A minibinder and its contacts with a bacterial DUF458 protein

The starting design is a 66-residue minibinder that lays three helices against the strands and loops of a bacterial DUF458 domain-containing protein.

Target sequence: MYRSPSRGSLNLTEVYWDIVDCIVNNPKDKFNLIIGTDSQNIQDRCCFVTAIIVHKEGKGARYFFTKKYEDNITSLRHKIFFETSLSVEIAGEIFKKLKDSSIKEENFNLEIHLDVGESGDTKDLIREVVGMVIGSGFSPKIKPNSFGASKVADKYTK

Starting binder sequence: HLTPKEAALERLRANKKILLQIYRDFEEGSGEPPAVPVEDDIAAAWDTARLFASGPDDSLWDAEFQ

The predicted pose of the binder on its target:
């Protein structure tokens, strides 16, 4: 189940149709599709949240969120790998739907934003997860250029 | 003074205002510049995602977005 501030609650098929309809009905616009997954520890479970951002260049955006709970996430590496795999899976399904709808690649850009960066505990994972995204055929962004970073807190906590 | 749940709802409401304003730009977007910079809407989207994830259920989301 996906949730959207502007579209309410949608199943995955409805999300795909919404994206397709946006692009098909606006052939003069360029769309940036951003998929990213982050996680939070909730008691004894890990909650993974995936955001899909449909940005119409020079204009506004639509947002879709879904979450998935997992038990037995045992390490930072496991958590980051699982985040990356969720994003890649969702990006792959969106890309297949766009391709099946005959949407040209020139009309959209699709990026996967990763919660890893050159500083902190995740730097040793960069090559592995960037390689996973590139190997799946998608464009990765890492910190500080991914929006998975805590930039608001970092800018105001000094 | 706000409880943690009240503080989360206040942040969610602030983010909702930003996201719906940007959604209006998506729908109406001919000829007008966006009311909110893209960087701020991306930040609001991720903060909303974290707030959506942080509760043990969807109660914060259901209270605000339905």
């Amino acid at each position: 189940m996906y949730r959207s501030p502007s579209r309410g609650s949608l199943n995955l098929t409805e999300v795909y149709w919404d994206i397709v309809d946006c692009i098909v009905n606006n052939p003069k616009d360029k769309f940036n599709l951003i998929i990213g997954t982050d996680s939070q520890n909730i008691q004894d479970r890990c909650c993974f949240v995936t955001a899909i951002i449909v940005h119409k260049e020079g204009k506004g955006a639509r947002y879709f969120f879904t979450k998935k709970y997992e038990d037995n996430i045992t390490s930072l590496r496991h958590k980051i790998f699982f985040e990356t795999s969720l994003s890649v899976e969702i990006a792959g399904e969106i890309f297949k739907k766009l391709k099946d709808s005959s949407i040209k690649e020139e009309n959209f850009n699709l990026e996967i934003h990763l919660d890893v960066g050159e500083s902190g505990d995740t730097k040793d994972l960069i090559r592995e997860v960037v390689g996973m995204v590139i190997g799946s055929g998608f464009s990765p962004k890492i910190k500080p250029n991914s929006f998975g970073a805590s930039k608001v807190a970092d800018k105001y906590t000094k | 003074h706000l409880t943690p749940k009240e503080a989360a709802l206040e942040r969610l409401r602030a983010n909702k205002k930003i996201l719906l304003q940007i959604y209006r730009d998506f729908e109406e977007g001919s000829g007008e510049p966006p009311a909110v910079p893209v960087e701020d809407d991306i930040a609001a989207a991720w903060d909303t995602a974290r707030l959506f994830a942080s509760g043990p259920d969807d109660s914060l989301w259901d209270a605000e977005f339905q």

The binder's first helix rests on target Pro5, Ser6 and the strand from Gly60 to Tyr63. Its second crosses target Val49, Ala51 and Ile53, and its third reaches target Arg3 and Pro5. All structures and binding changes described here are computed predictions, unconfirmed by measurement. Each mutant is compared with the baseline, the best design so far.

The first mutant changes binder Glu27, which forms a salt bridge with target Arg62, to Ile. The predicted effect is a looser hold on the target. No reliable bound structure emerges, but Ile cannot pair with Arg, so the lost charge is a plausible cause.

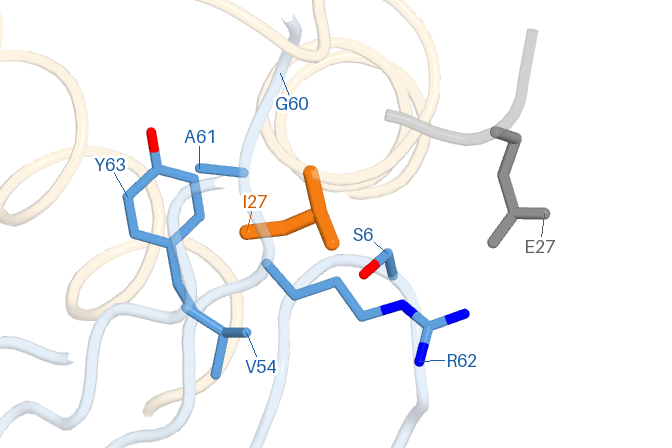
Glu27 to Ile, overlaid on the baseline pose, with the old side chain gray, the new one orange, and target residues including Arg62 blue. Throughout, dashed lines are the polar contacts of just the one model drawn; the text counts only contacts that most of the models share.

Binder Phe52, in the second helix, touches target Val49 and hydrogen-bonds through its backbone to target Lys67. With Phe52 changed to Ile, the binder is predicted to hold the target less firmly. Its placement becomes uncertain. Ile branches close to the backbone and may fit this helical position poorly.

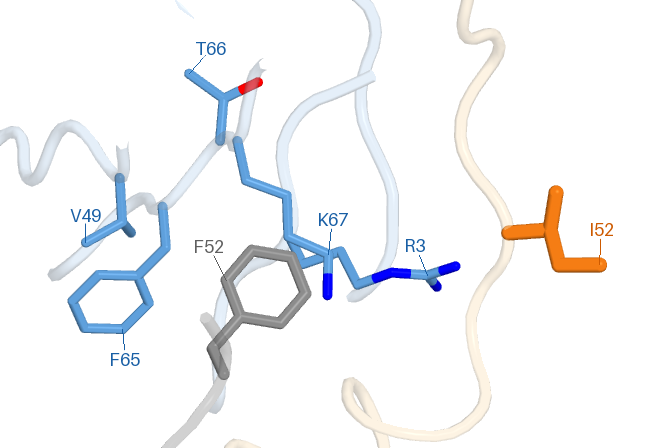
Phe52 to Ile, overlaid on the baseline pose near target Val49, Phe65 and Lys67.

Binder Tyr23, in the first helix, lies against target Ser6 and Arg62. If it is changed to Glu, binding is predicted to be far better. Glu keeps those neighbors, adds target Pro5 and Tyr63, and hydrogen-bonds to the Ser6 side chain and the backbones of Ser6 and Tyr63. Its carboxylate probably satisfies donors that the ring could not. This mutant becomes the baseline.

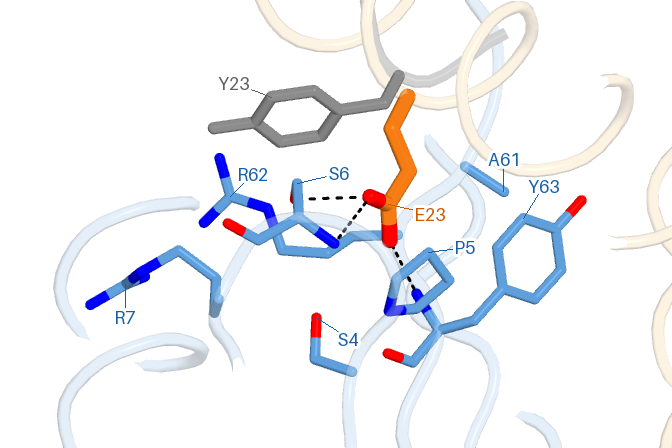
Tyr23 to Glu, with target Pro5, Ser6, Arg62 and Tyr63.

One turn along, binder Phe26 sits among target Cys22, Phe31, Val54, Lys56 and Gly60 to Arg62. For the Phe26 to Leu mutant, predicted binding deteriorates sharply. Leu retains only Lys56, Gly60 and Ala61, the backbone hydrogen bonds at this position disappear, and the binder shifts. The smaller side chain seems unable to reach the pocket's nonpolar interior.

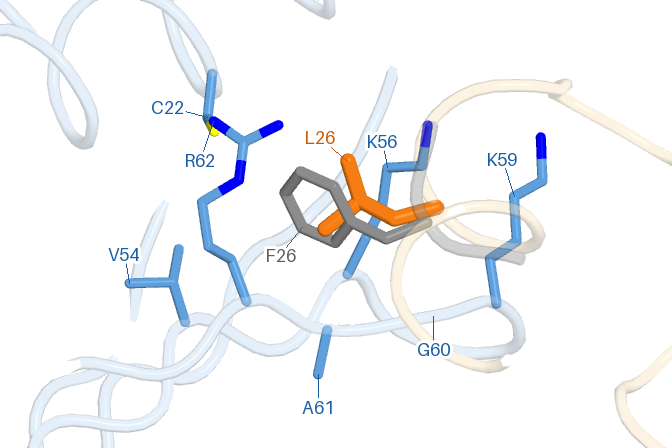
Phe26 to Leu, with target Cys22, Val54, Lys56 and Gly60.

The next mutant changes binder Asp47 to His and Phe65 to Trp. Asp47 has no stable partner, while Phe65, in the third helix, meets target Ser4, Pro5 and the target's own Phe65. Modelled engagement of the target wanes. His47 finds no partner either, and Trp keeps the old contacts while adding target Arg3, so the contacts do not explain the decline.

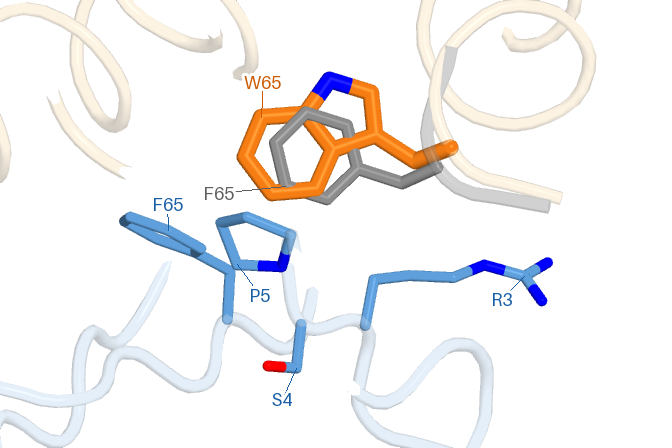
Binder Phe65 to Trp, with target Arg3, Ser4, Pro5 and Phe65.

Binder Phe65, on that same patch, is then changed alone to Arg. The computed hold on the target is looser. Arg only grazes target Arg3, and binder Ala53 parts from target Gln40. The mutation probably gives up useful nonpolar packing while bringing like charges together.

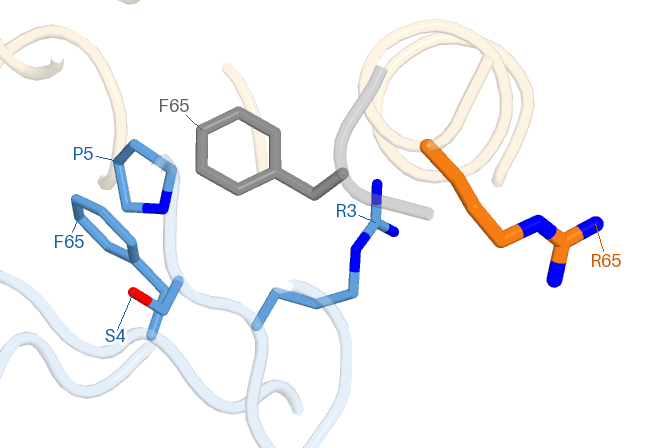
Binder Phe65 to Arg, with target Arg3, Ser4, Pro5 and Phe65.

Another mutant changes binder Phe26, the pocket residue, to Asp, and Arg50, which pairs with target Asp38 and touches Gly148, to Gln. With both mutations, the binder is expected to hold the target much less firmly. It cannot be placed reliably. A charge in the nonpolar pocket and a lost salt bridge could each be costly, and their shares cannot be separated.

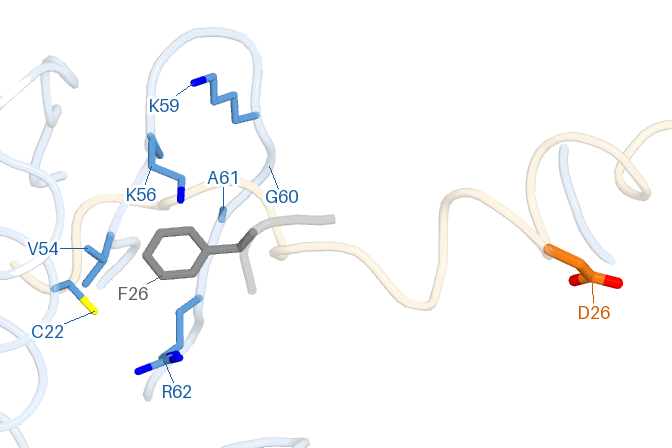
Phe26 to Asp, overlaid on the baseline pose near target Cys22, Val54 and Lys56.

In the second helix, binder Ala43 brushes target Val152, and Ala49 rests on target Val49 and Phe65. If Ala43 is changed to Asp and Ala49 to Lys, binding is predicted to be far poorer. The bound arrangement is uncertain. Both mutations put larger, charged groups beside nonpolar surface, and either could be responsible.

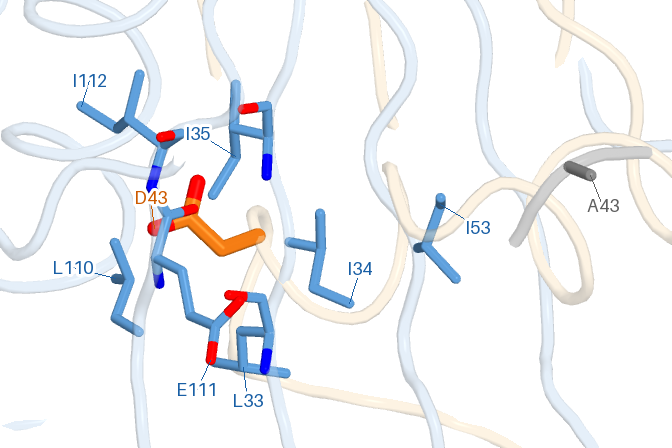
Ala43 to Asp, overlaid on the baseline pose near target Ile34, Ile35 and Ile53.

Binder Ile22 lies against target Gly60, Ala61 and Tyr63, and binder Asp41 hydrogen-bonds to target His55. For the mutant combining Ile22 to Ser with Asp41 to Ala, predicted binding improves. Ser22 hydrogen-bonds to Tyr63 and the Ala61 backbone, while Ala41 only skims Tyr63. Elsewhere, binder Ile42 takes over from Ala45 against target Ile53, and Arg50 loses its salt bridge. Polar pairing along the target strand may explain the gain, though neither mutation is tested alone. Both enter the baseline.

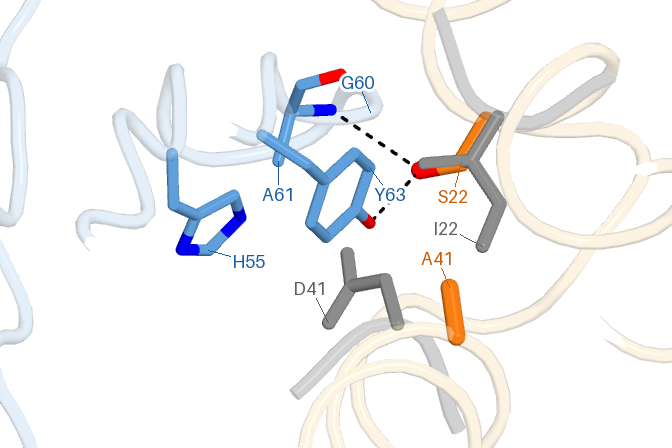
Ile22 to Ser and Asp41 to Ala, with target His55, Gly60, Ala61 and Tyr63.

The binder's terminal Gln66, in glancing contact with target Arg3 and Ser9, is changed to Asn. Predicted engagement persists essentially unchanged. Asn hydrogen-bonds to Arg3, but such a bond at a chain end may be worth little more than one to water. The baseline keeps Gln.

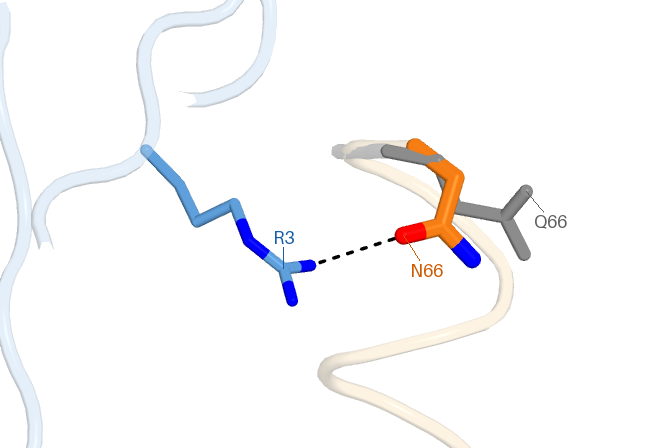
Gln66 to Asn, with target Arg3.

The same lightly engaged Gln66 is next changed to Ser. The modelled hold is neither appreciably tighter nor looser. Ser makes no lasting contact, which suggests that this terminal side chain contributes little, and the baseline stands.

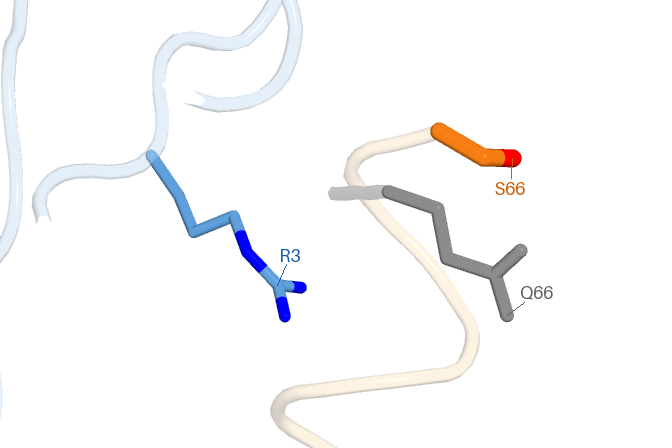
Gln66 to Ser, with target Arg3.

Binder Glu64, in the third helix, has no regular contact with the target. With Glu64 changed to Phe, the binder is predicted to hold the target more firmly. The ring settles on target Pro5, and binder Arg50, some way off, gains salt bridges with target Asp38 and Asp115, although some packing elsewhere is lost. Aromatic faces pair well with proline rings, which plausibly contributes. Phe64 joins the baseline.

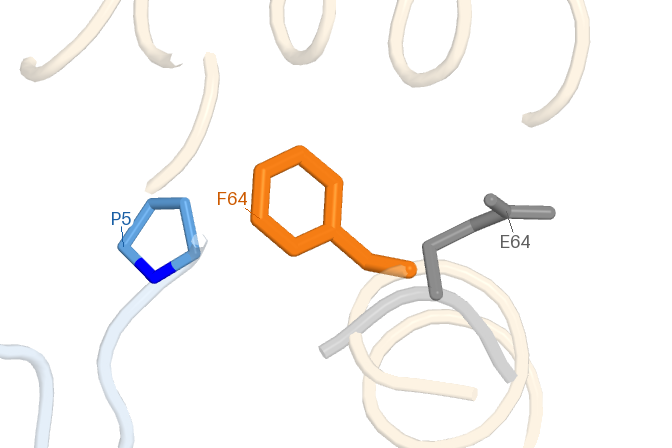
Glu64 to Phe, with target Pro5.

Binder Ala45, in the second helix, touches target Tyr63. If it is changed to Trp, binding is expected to be poorer. Trp spreads across target Ile34, Gly36, Ala51, Ile53, Tyr63 and Phe65, but binder Ile42 loses Ile53, binder Trp46 loses Ile34, and binder Glu23 loses a backbone hydrogen bond to target Ala61. The large ring appears to gain its contacts by displacing its neighbors.

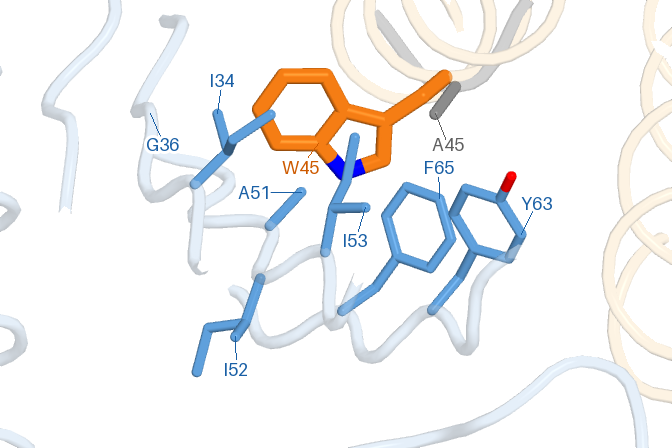
Ala45 to Trp, with target Ile34, Ala51, Ile53, Tyr63 and Phe65.

Binder Ala45, beside target Tyr63, is then changed to Thr, and binder Phe52, on target Val49 and Phe65, to Leu. For this mutant, predicted binding stays about the same. Thr meets target Ile53 and Phe65, while Leu scarcely reaches the ring's former partners. A gain may offset a loss, or both mutations may be mild, with Leu suiting the helix better than Ile does. Neither is kept.

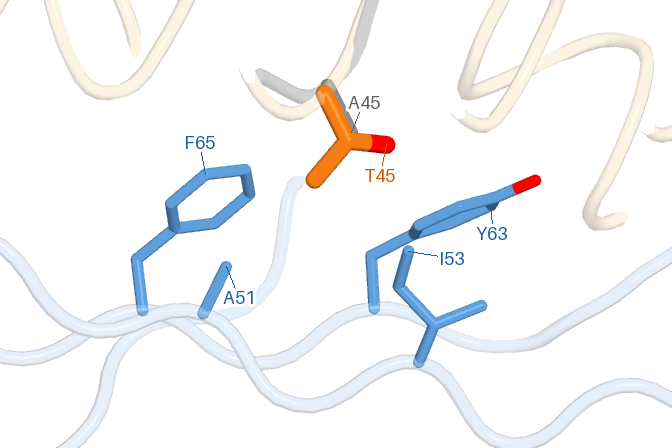
Ala45 to Thr, with target Ala51, Ile53, Tyr63 and Phe65.

Binder Gly31, in a loop that grazes target Lys59, is changed to Gln, and binder Phe65, now covering target Arg3, Ser4, Pro5 and Phe65, to Glu. Computed engagement of the target wanes. Gln31 remains at the margin of Lys59. Glu65 forms a salt bridge with Arg3 and a hydrogen bond to target Ser9, but leaves the rest of the patch. These polar links probably fail to repay the lost ring packing.

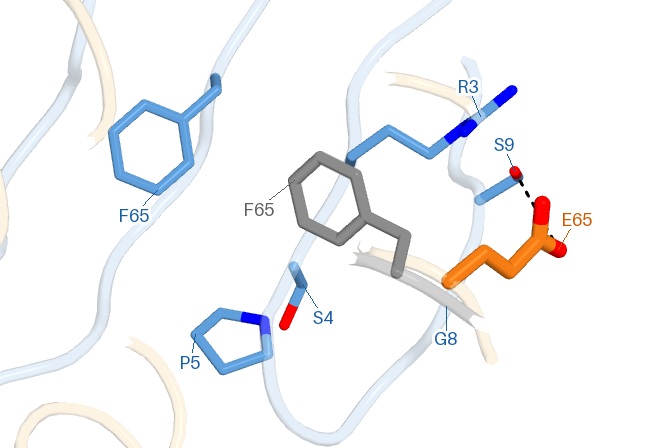
Binder Phe65 to Glu, with target Arg3, Pro5, Ser9 and Phe65.

Binder Ala49, tucked against target Asp38, Val49 and Phe65, is changed to Phe. The predicted effect is a looser hold. Phe adds target Gly36, Thr37 and Ala51, but binder Trp46, Asp47 and Thr48 lose target Lys143, Ala149 and Phe65, respectively. Bulk here probably disturbs the seating of the helix, which would also fit the earlier mutant containing Lys49.

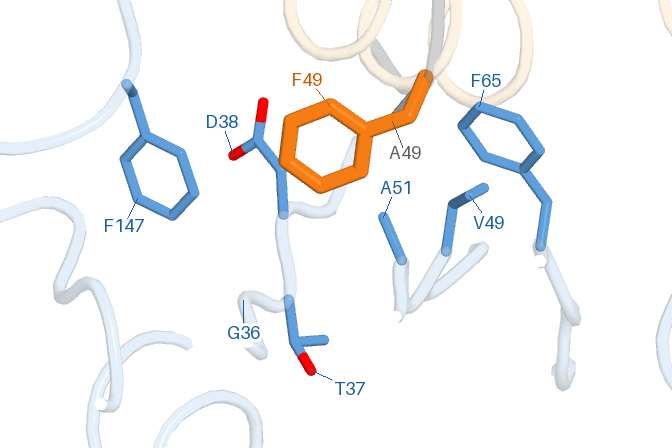
Ala49 to Phe, with target Gly36, Asp38, Val49, Ala51 and Phe65.

Binder Glu28, in the loop after the first helix, hydrogen-bonds through its backbone to target Lys59. With Glu28 changed to Gln, the binder is predicted to hold the target about as firmly. Gln makes only slight contact with Lys59, suggesting that neither the bond nor the charge matters much. The mutation is not retained.

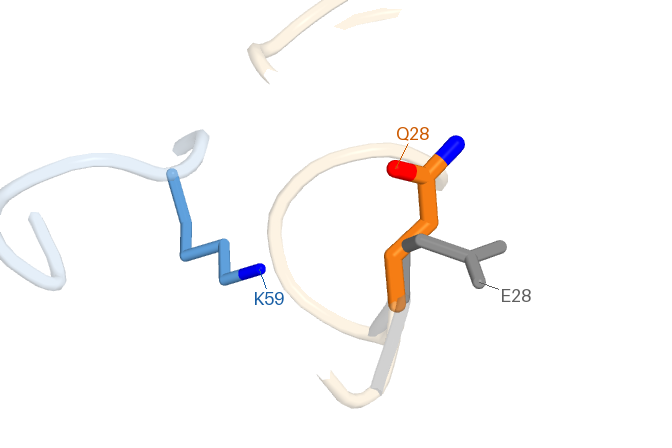
Glu28 to Gln, with target Lys59.

The best design overall carries Ile22 to Ser, Tyr23 to Glu, Asp41 to Ala and Glu64 to Phe. Its interface is modelled with confidence, and it is predicted to bind far better than the starting design.

Final binder sequence: HLTPKEAALERLRANKKILLQSERDFEEGSGEPPAVPVEDAIAAAWDTARLFASGPDDSLWDAFFQ

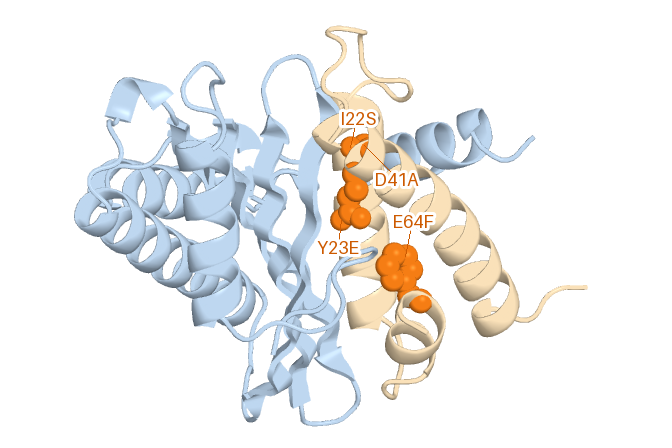
The whole final complex, with the target pale blue, the binder pale orange, and the side chains that differ from the start as orange spheres.

In the binder's first helix, the predictions favor polar groups that pair with the target's backbone, next to an aromatic anchor. Glu23, which gives the largest gain, bonds to target Ser6 and Tyr63, and Ser22, favored together with Ala41, bonds to target Ala61 and Tyr63. Phe26 fills the pocket lined by target Cys22, Phe31 and Val54, while Glu27 answers the charge of target Arg62.

Along the second helix, they favor small residues at binder positions 45 and 49, and Phe over Ile at 52. In the best design, binder Trp46 lies across the target's strands and Arg50 pairs with target Asp38 and Asp115, although neither is tested alone. In the third helix, they favor Phe at both 64 and 65, around target Pro5. The changes to avoid are shrinking or charging the anchor at 26, removing the acid at 27, putting bulky groups at 45 or 49, and trading the ring at 65 for a charge. Added contacts seem to help only when the neighboring residues stay well seated.